Shaping a nanobody against a stefin-C-like protein

The starting design is a nanobody that sits against a helix and a neighbouring strand of its target, a stefin-C-like protein from Cebidichthys violaceus (possibly just one domain of it). Every structure and binding effect here is computed, not measured.

Target: MTSQLTSTDLVTMAGAEGWSDTMDANQEIQTICDQEKPQVQTMTGANYVDFKAVKYRNKSVRGGQNLIIKVFVGEDDYIHLSLYEPFDGKVQIRGVKQKRTKEDELTPFPN

Starting nanobody: QVQLQESGGGLVQPGGSLRLSCAASGTLSIYGVYGWYRQAPGKERELVASINGAGGTLYAESVEGRFTISRDNVKNTLYLQMNSLKPEDTAMYYCRDIRTDSWGQGTQVTVSS

Modelled complex:
């Protein structure tokens, strides 16, 4: 709630700080994660046995949406995925952070 | 059989900056995944950062916030901007085409007062 309190945020409406609250992942989010898993493994060098989406946030942008997803990867270990999902194209991985905890907040990745 | 050639290594004081370059002999694939790795004496080679065709990145926790990987698809060159360097960053740095398992020759970075 409080992240959207400044007048500057209101003035920069398009693409502004319109991130959702953290929500429980659903089947749609899990499907996106499963589709992207091979490239995530290439980028991290890991071979994930568990790859379960647990939480996410989204932000509507022109042309699609941005997603940040917390993914359980086993043994109390988590990663965060930053994705762009265009309305009419393939999902793009914009960033991966490894060695996250269950408690780590889903913060937007720096540009 | 893409050939990779690193440059930009050297000796720098703690807190300093260096920019490494990795020139590819051919076109960097829009579907490729490329990375920088490092190996300190007596240690195993470790992933420092990787980048995909869309510009998506991953960083090792030890360098996050200090290092930036990028790619220039016109010059077919990968970069690693290294800021706030620490003695622990001393290593031979290698670039890699991860999908084809192709490596450069390495460039030495030494952080020492």
């Amino acid at each position: 709630m409080t992240s959207q309190l400044t007048s500057t945020d209101l003035v920069t409406m398009a693409g502004a700080e319109g991130w959702s609250d953290t929500m429980d992942a659903n089947q749609e989010i899990q499907t996106i994660c499963d589709q992207e898993k091979p490239q995530v493994q290439t980028m991290t060098g890991a071979n994930y046995v568990d790859f379960k989406a647990v939480k996410y946030r989204n932000k509507s942008v022109r042309g699609g949406q941005n997603l940040i997803i917390k993914v359980f990867v086993g043994e109390d270990d988590y990663i965060h995925l930053s994705l762009y999902e265009p309305f009419d194209g393939k999902v793009q991985i914009r960033g991966v952070k490894q060695k996250r905890t269950k408690e780590d907040e889903l913060t937007p990745f720096p540009n | 059989q893409v050939q990779l050639q690193e440059s930009g290594g050297g000796l720098v004081q703690p807190g300093g900056s260096l920019r490494l370059s990795c020139a590819a002999s051919g076109t960097l694939s829009i579907y490729g995944v490329y990375g920088w790795y490092r190996q300190a004496p007596g240690k195993e080679r470790e992933l420092v950062a990787s980048i995909n065709g869309a510009g998506g990145t991953l960083y090792a926790e030890s360098v996050e916030g200090r290092f930036t990987i990028s790619r220039d698809n016109v010059k077919n060159t990968l970069y690693l901007q290294m800021n706030s360097l620490k003695p622990e960053d001393t290593a031979m740095y290698y670039c890699r085409d991860i999908r084809t398992d192709s490596w450069g020759q390495g460039t030495q970075v030494t952080v020492s007062s």

Numbering runs sequentially along each chain, without an antibody scheme, and all mutations are in the binder. The target's helix offers Q39, T42, M43 and T44 to the binder's three CDR loops and framework L47. CDR2 also runs along the target strand from Q92 to K97 and reaches Q98 just beyond it. Framework E61 and E64 form salt bridges with target R100 and K97, respectively. Each variant is compared with the best so far, called the working design.

Q: In CDR2, S50 hydrogen-bonds to the backbone of target M43. N52 packs against target Q39 and M43 and hydrogen-bonds to Q39 and the I93 backbone. Does predicted binding get worse or better with S50A and N52D?

A: Much worse, most likely. The variant finds no reliable pose. Alanine lacks the hydroxyl, and aspartate replaces a hydrogen-bond donor with a negative charge, so either could be responsible.

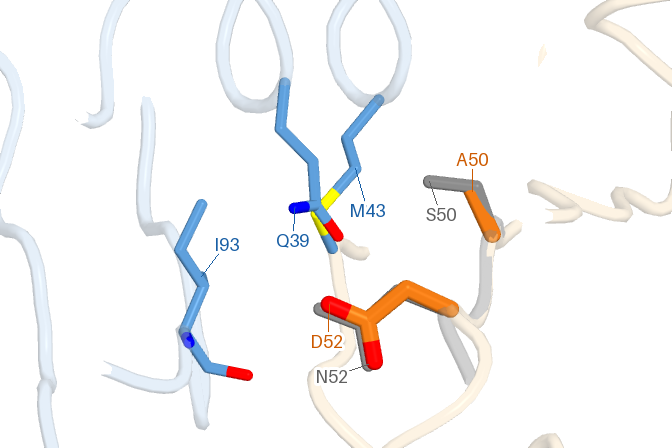
S50A and N52D overlaid on the earlier pose near target Q39, M43 and I93, with old side chains gray, new ones orange and target residues blue. The close-ups each come from a single predicted structure, whose polar contacts are dashed; only those that persist from model to model count as bonds in the text.

Q: R99 in CDR3 rests against target T42. With R99V, would the binder be expected to hold on more firmly?

A: Yes, more firmly in the prediction, and R99V enters the working design. Valine only grazes T42, and binder N52 stops packing against target Q39, so the contacts do not explain the gain.

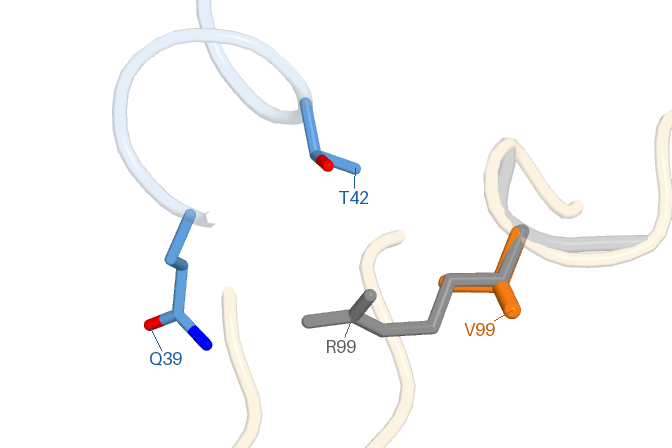
R99V beside target Q39 and T42.

Q: V33 in CDR1 packs against target T42 and M43, while G56 in CDR2 brushes M43 and the strand at I93, R94 and G95. What would you expect V33T with G56R to do to binding?

A: Probably weaken it greatly. No convincing complex emerges. Threonine puts a hydroxyl into a nonpolar contact, and arginine may not fit so near the strand; their effects cannot be separated.

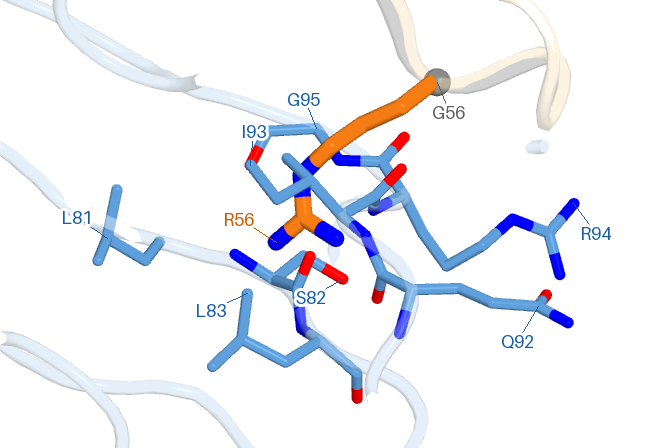
G56R overlaid on the earlier pose near target I93, R94 and G95.

Q: S50 bonds to the target's M43 backbone, and T57 in CDR2 pairs backbone to backbone with target R94 and V96. Is binding predicted to get worse or better with S50L and T57Y?

A: Far worse, most likely, with no dependable pose. Leucine cannot make serine's side-chain hydrogen bond, and either larger residue might crowd the interface.

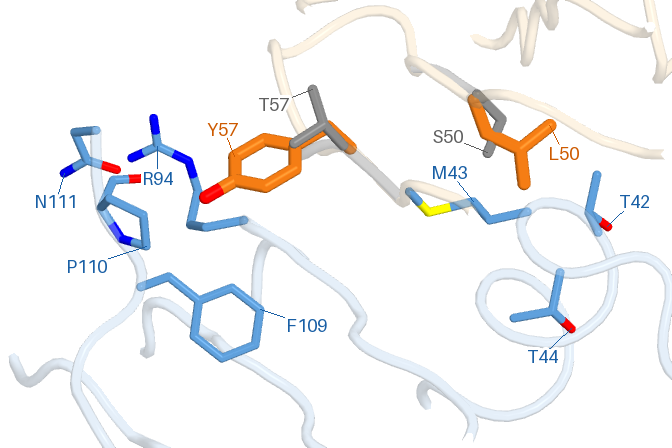
S50L and T57Y overlaid on the earlier pose near target M43, T44 and R94.

Q: N52 touches target M43 and hydrogen-bonds to Q39 and the I93 backbone. Would N52T alone give a firmer predicted hold?

A: No, the modelled hold is less firm. Threonine packs against Q39 and M43 but makes neither hydrogen bond. It is probably too short to link helix and strand as asparagine's amide does.

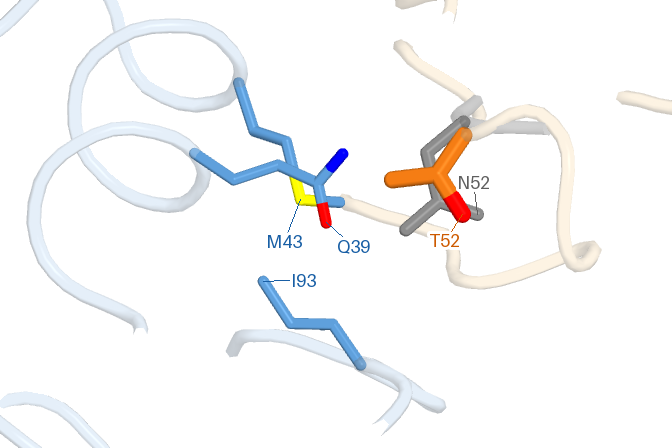
N52T among target Q39, M43 and I93.

Q: I30 in CDR1 has no lasting target contact, while L58 in CDR2 lies against target M43, T44, V96 and Q98. What should I30E with L58Y do to predicted binding?

A: Probably strengthen it, and both are carried forward. Y58 keeps leucine's packing and adds a hydrogen bond to Q98, while E30 still makes no steady contact. Binder E64 switches its salt bridge from target K97 to R100, and binder E61 leaves R100 to rest on target K99. The new hydrogen bond is a plausible reason, though neither mutation is tested alone.

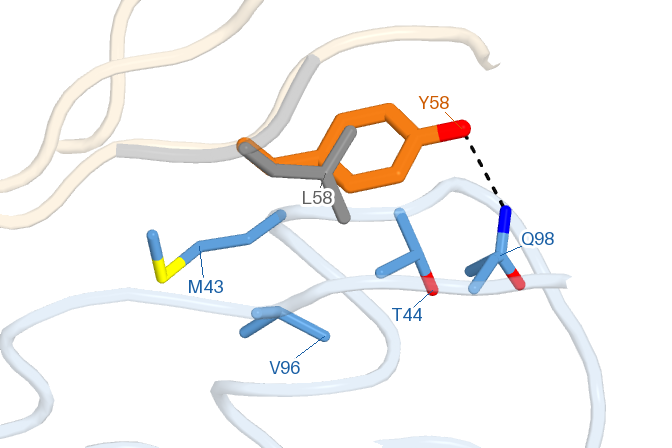
L58Y against target M43, T44, V96 and Q98.

Q: S50 now packs against target M43 as well as bonding to its backbone, and Y59 in CDR2 skims target V96. Does the modelled binding get worse or better with S50P and Y59L?

A: Much worse, most likely. The binder cannot be placed with confidence. Proline removes the hydroxyl and may distort the local backbone, although losing the ring at 59 could also matter.

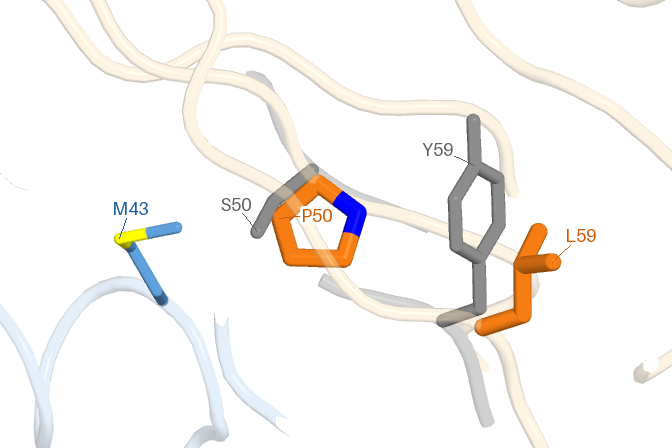
S50P and Y59L with target M43.

Q: N52 links target Q39 and I93. Y58 covers target M43, T44, V96 and Q98, hydrogen-bonding to Q98. With N52I and Y58W, would the binder be expected to grip more firmly?

A: No, far less firmly by prediction, and no trustworthy pose appears. Isoleucine has no polar group for asparagine's bonds, and tryptophan trades the hydroxyl for a bulkier ring. Either might unseat CDR2.

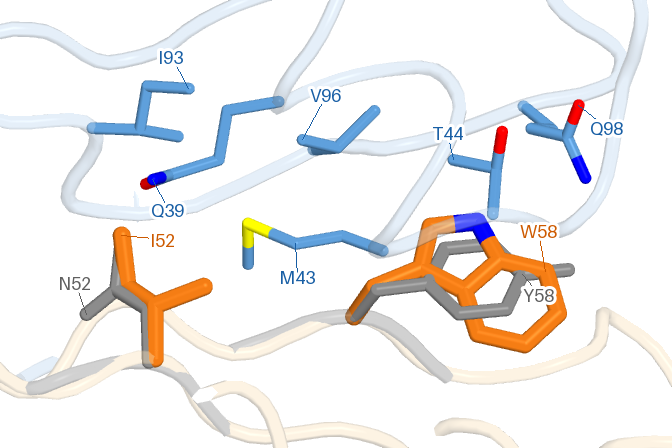
N52I and Y58W overlaid on the earlier pose near target Q39, M43, I93 and Q98.

Q: N52 and Y58 both touch target M43 and make hydrogen bonds on either side of it. What would you expect N52H with Y58H to do to binding?

A: Probably weaken it sharply. The pose is again uncertain. Histidine can hydrogen-bond, but its ring may put the polar atoms in the wrong places at one or both positions.

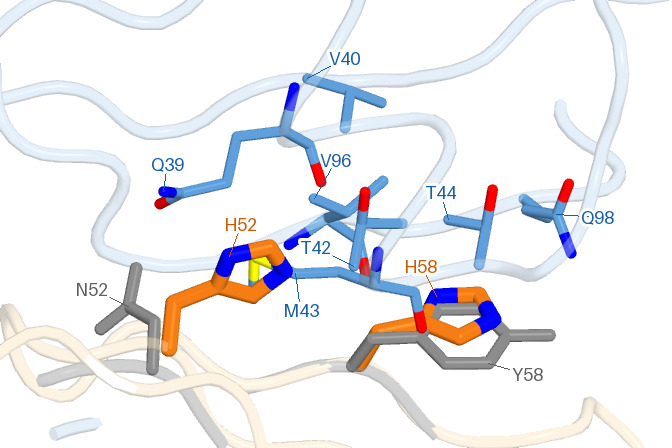
N52H and Y58H overlaid on the earlier pose near target Q39, M43 and Q98.

Q: T57 pairs with the backbone of target R94 and V96, and Y58 spans target M43, T44, V96 and Q98. Is predicted binding worse or better with T57P and Y58S?

A: Better, most likely, and both join the working design. Proline, which has no backbone NH, loses the bond to R94 but keeps the one to V96. S58 gives up packing on T44 and Q98, yet still touches M43 and V96 and hydrogen-bonds to Q98. Binder Y59 gains a backbone hydrogen bond to Q98. Perhaps proline stiffens the loop while the small serine lets it settle closer.

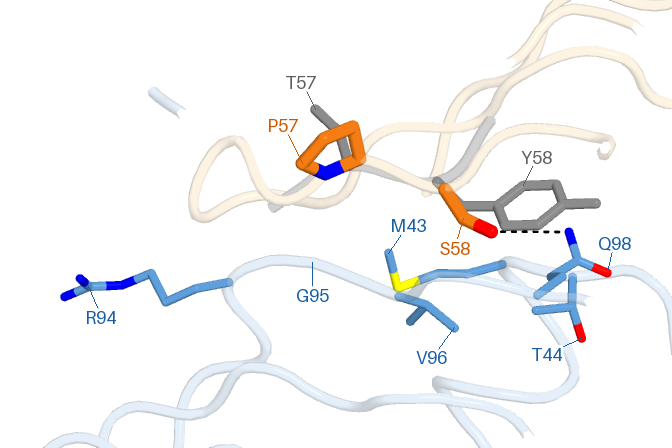
T57P and Y58S near target M43, R94, V96 and Q98.

Q: V33 now nestles against target Q39, T42 and M43. Would V33L make the predicted hold firmer?

A: No, the computed hold is much weaker. Leucine keeps T42 and M43 but loses Q39, and binder I98 comes away from target T42. The longer side chain probably props the binder off the helix.

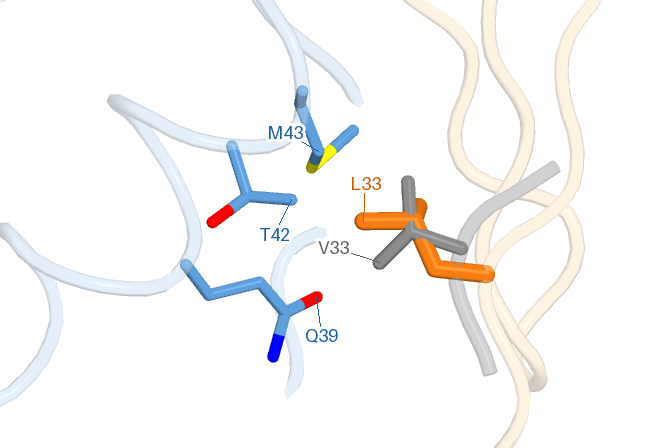
V33L against target Q39, T42 and M43.

Q: With P57 and S58 in place, N52 still bonds to target Q39 and I93 and touches M43. What would you expect N52T to do to binding in this setting?

A: Probably weaken it a great deal. Threonine retains only the packing against M43. As before, both hydrogen bonds vanish, which suggests that the reshaped loop still relies on them.

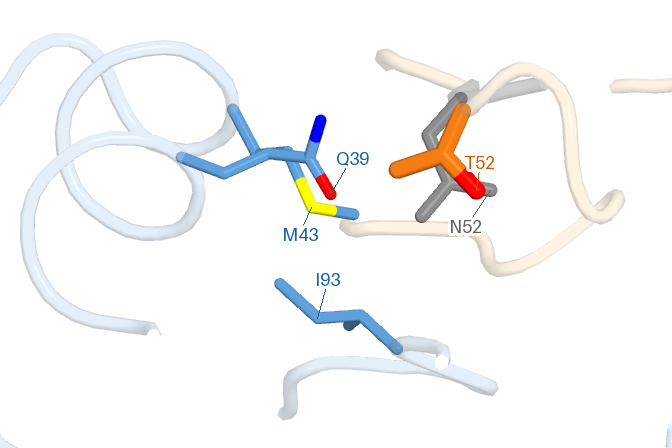
N52T near target Q39, M43 and I93.

Q: S58 touches target M43 and V96 and hydrogen-bonds to Q98, which Y59 also bonds through its backbone. Does predicted binding get worse or better with S58A and Y59K?

A: Far worse, most likely, with no credible pose. Alanine drops the hydroxyl, while lysine brings positive charge toward a target stretch already rich in it. Either could contribute.

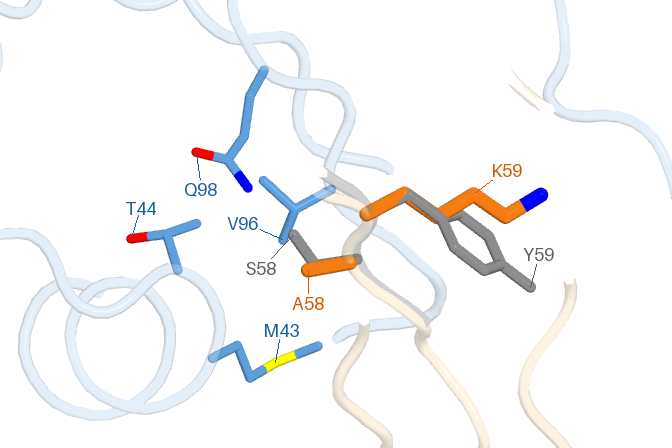
S58A and Y59K overlaid on the earlier pose near target M43, V96 and Q98.

Q: S58 sits against target M43 and V96 and bonds to Q98. Would S58Y, which restores tyrosine next to P57, be expected to hold the target more firmly?

A: No, much less firmly in the model. Tyrosine packs against M43, T44 and Q98, but the V96 contact goes, as do the hydrogen bonds from binder 58 and 59 to Q98. The ring is accommodated beside T57, so its fit apparently depends on its neighbour.

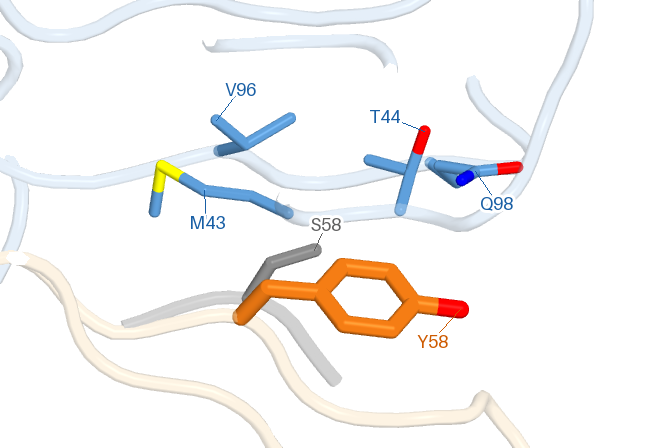
S58Y against target M43, T44, V96 and Q98.

Q: G56 lies in glancing contact with target M43, I93, R94 and G95. What should G56N do to predicted binding?

A: Probably weaken it severely. This mutation alone leaves no well-defined pose. There may be no room for a side chain, or the loop may need a backbone shape that glycine adopts most easily.

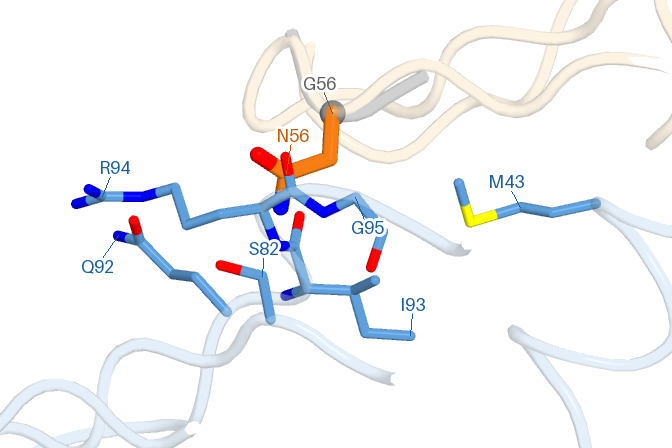
G56N overlaid on the earlier pose near target M43, I93, R94 and G95.

Q: N52 ties target Q39 to I93, and G56 skims the same strand. Is modelled binding worse or better with N52S and G56L?

A: Much worse, most likely, and the placement is unreliable. Serine is probably too short for both of asparagine's bonds, and leucine adds bulk where even asparagine is not tolerated.

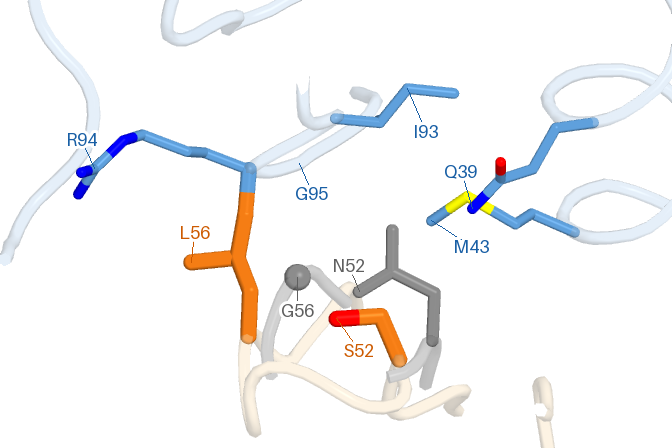
N52S and G56L near target Q39, M43, I93 and G95.

Q: N52 bonds to target Q39 and I93 beside M43, and the Y59 backbone bonds to target Q98. Would N52F with Y59F give a firmer predicted grip?

A: No, the expected grip is far weaker, with no settled pose. F59 could keep a backbone bond, so the likelier cause is a large nonpolar ring replacing the amide at 52.

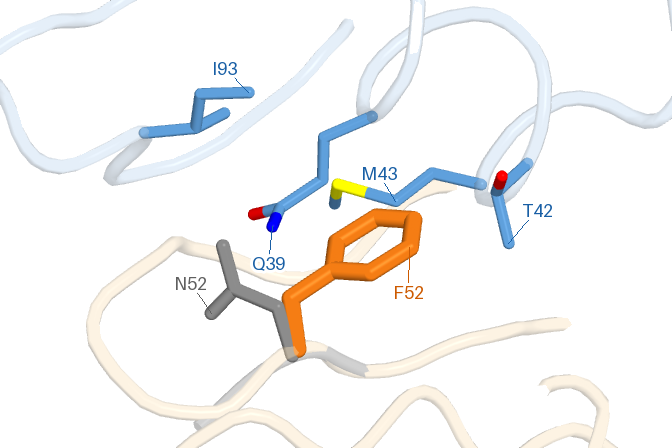
N52F overlaid on the earlier pose near target Q39, M43 and I93.

Q: Starting again from the bonds of N52 to target Q39 and I93, and of Y59 to target Q98, what would you expect N52I with Y59F to do to binding?

A: Probably weaken it greatly. F59 keeps the backbone bond to Q98. I52 packs against Q39, M43 and I93 without hydrogen bonds, while binder V33 loses target Q39 and binder A54 loses target Q92. Nonpolar packing seems a poor substitute for the amide, though Y59F is not tested separately.

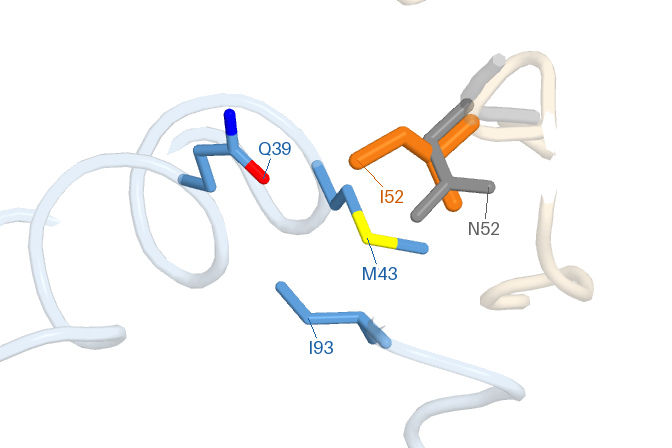
N52I among target Q39, M43 and I93.

The best design overall carries I30E, T57P, L58S and R99V. It is predicted to bind far better than the start, with a confidently modelled interface.

Final nanobody: QVQLQESGGGLVQPGGSLRLSCAASGTLSEYGVYGWYRQAPGKERELVASINGAGGPSYAESVEGRFTISRDNVKNTLYLQMNSLKPEDTAMYYCRDIVTDSWGQGTQVTVSS

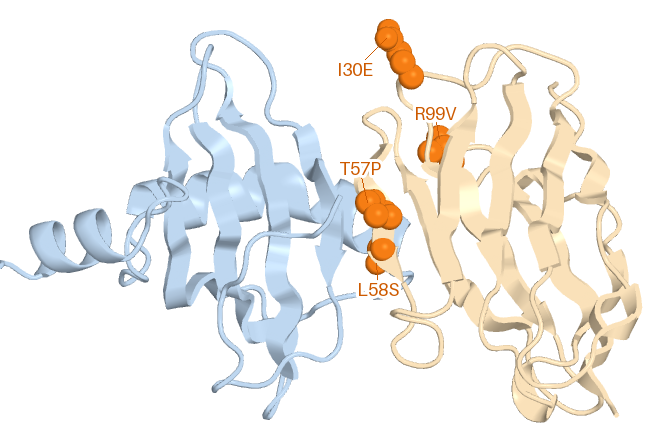
The whole final complex, target pale blue and binder pale orange, with side chains that differ from the start as orange spheres.

The predictions favor a binder that surrounds target M43 and holds the neighbouring strand through CDR2. On the helix side, they favor compact valine at binder 33, with binder L47 on target T44 and binder I98 on target T42. Valine does better than arginine at binder 99. Asparagine at binder 52 links target Q39 and I93, and every variant replacing it fares worse. Serine at binder 50 bonds to the M43 backbone, though it is only ever changed alongside another residue.

Along the strand, the predictions favor glycine at binder 56, then proline at 57 paired with a small serine at 58. This arrangement keeps a backbone bond to target V96 and lets both S58 and the Y59 backbone reach target Q98. At the edge, binder E61 and E64 meet target K99 and R100. The changes to avoid are extra bulk at binder 33 or 56, tyrosine at 58 beside P57, and trading the hydrogen bonds at 52 for nonpolar packing.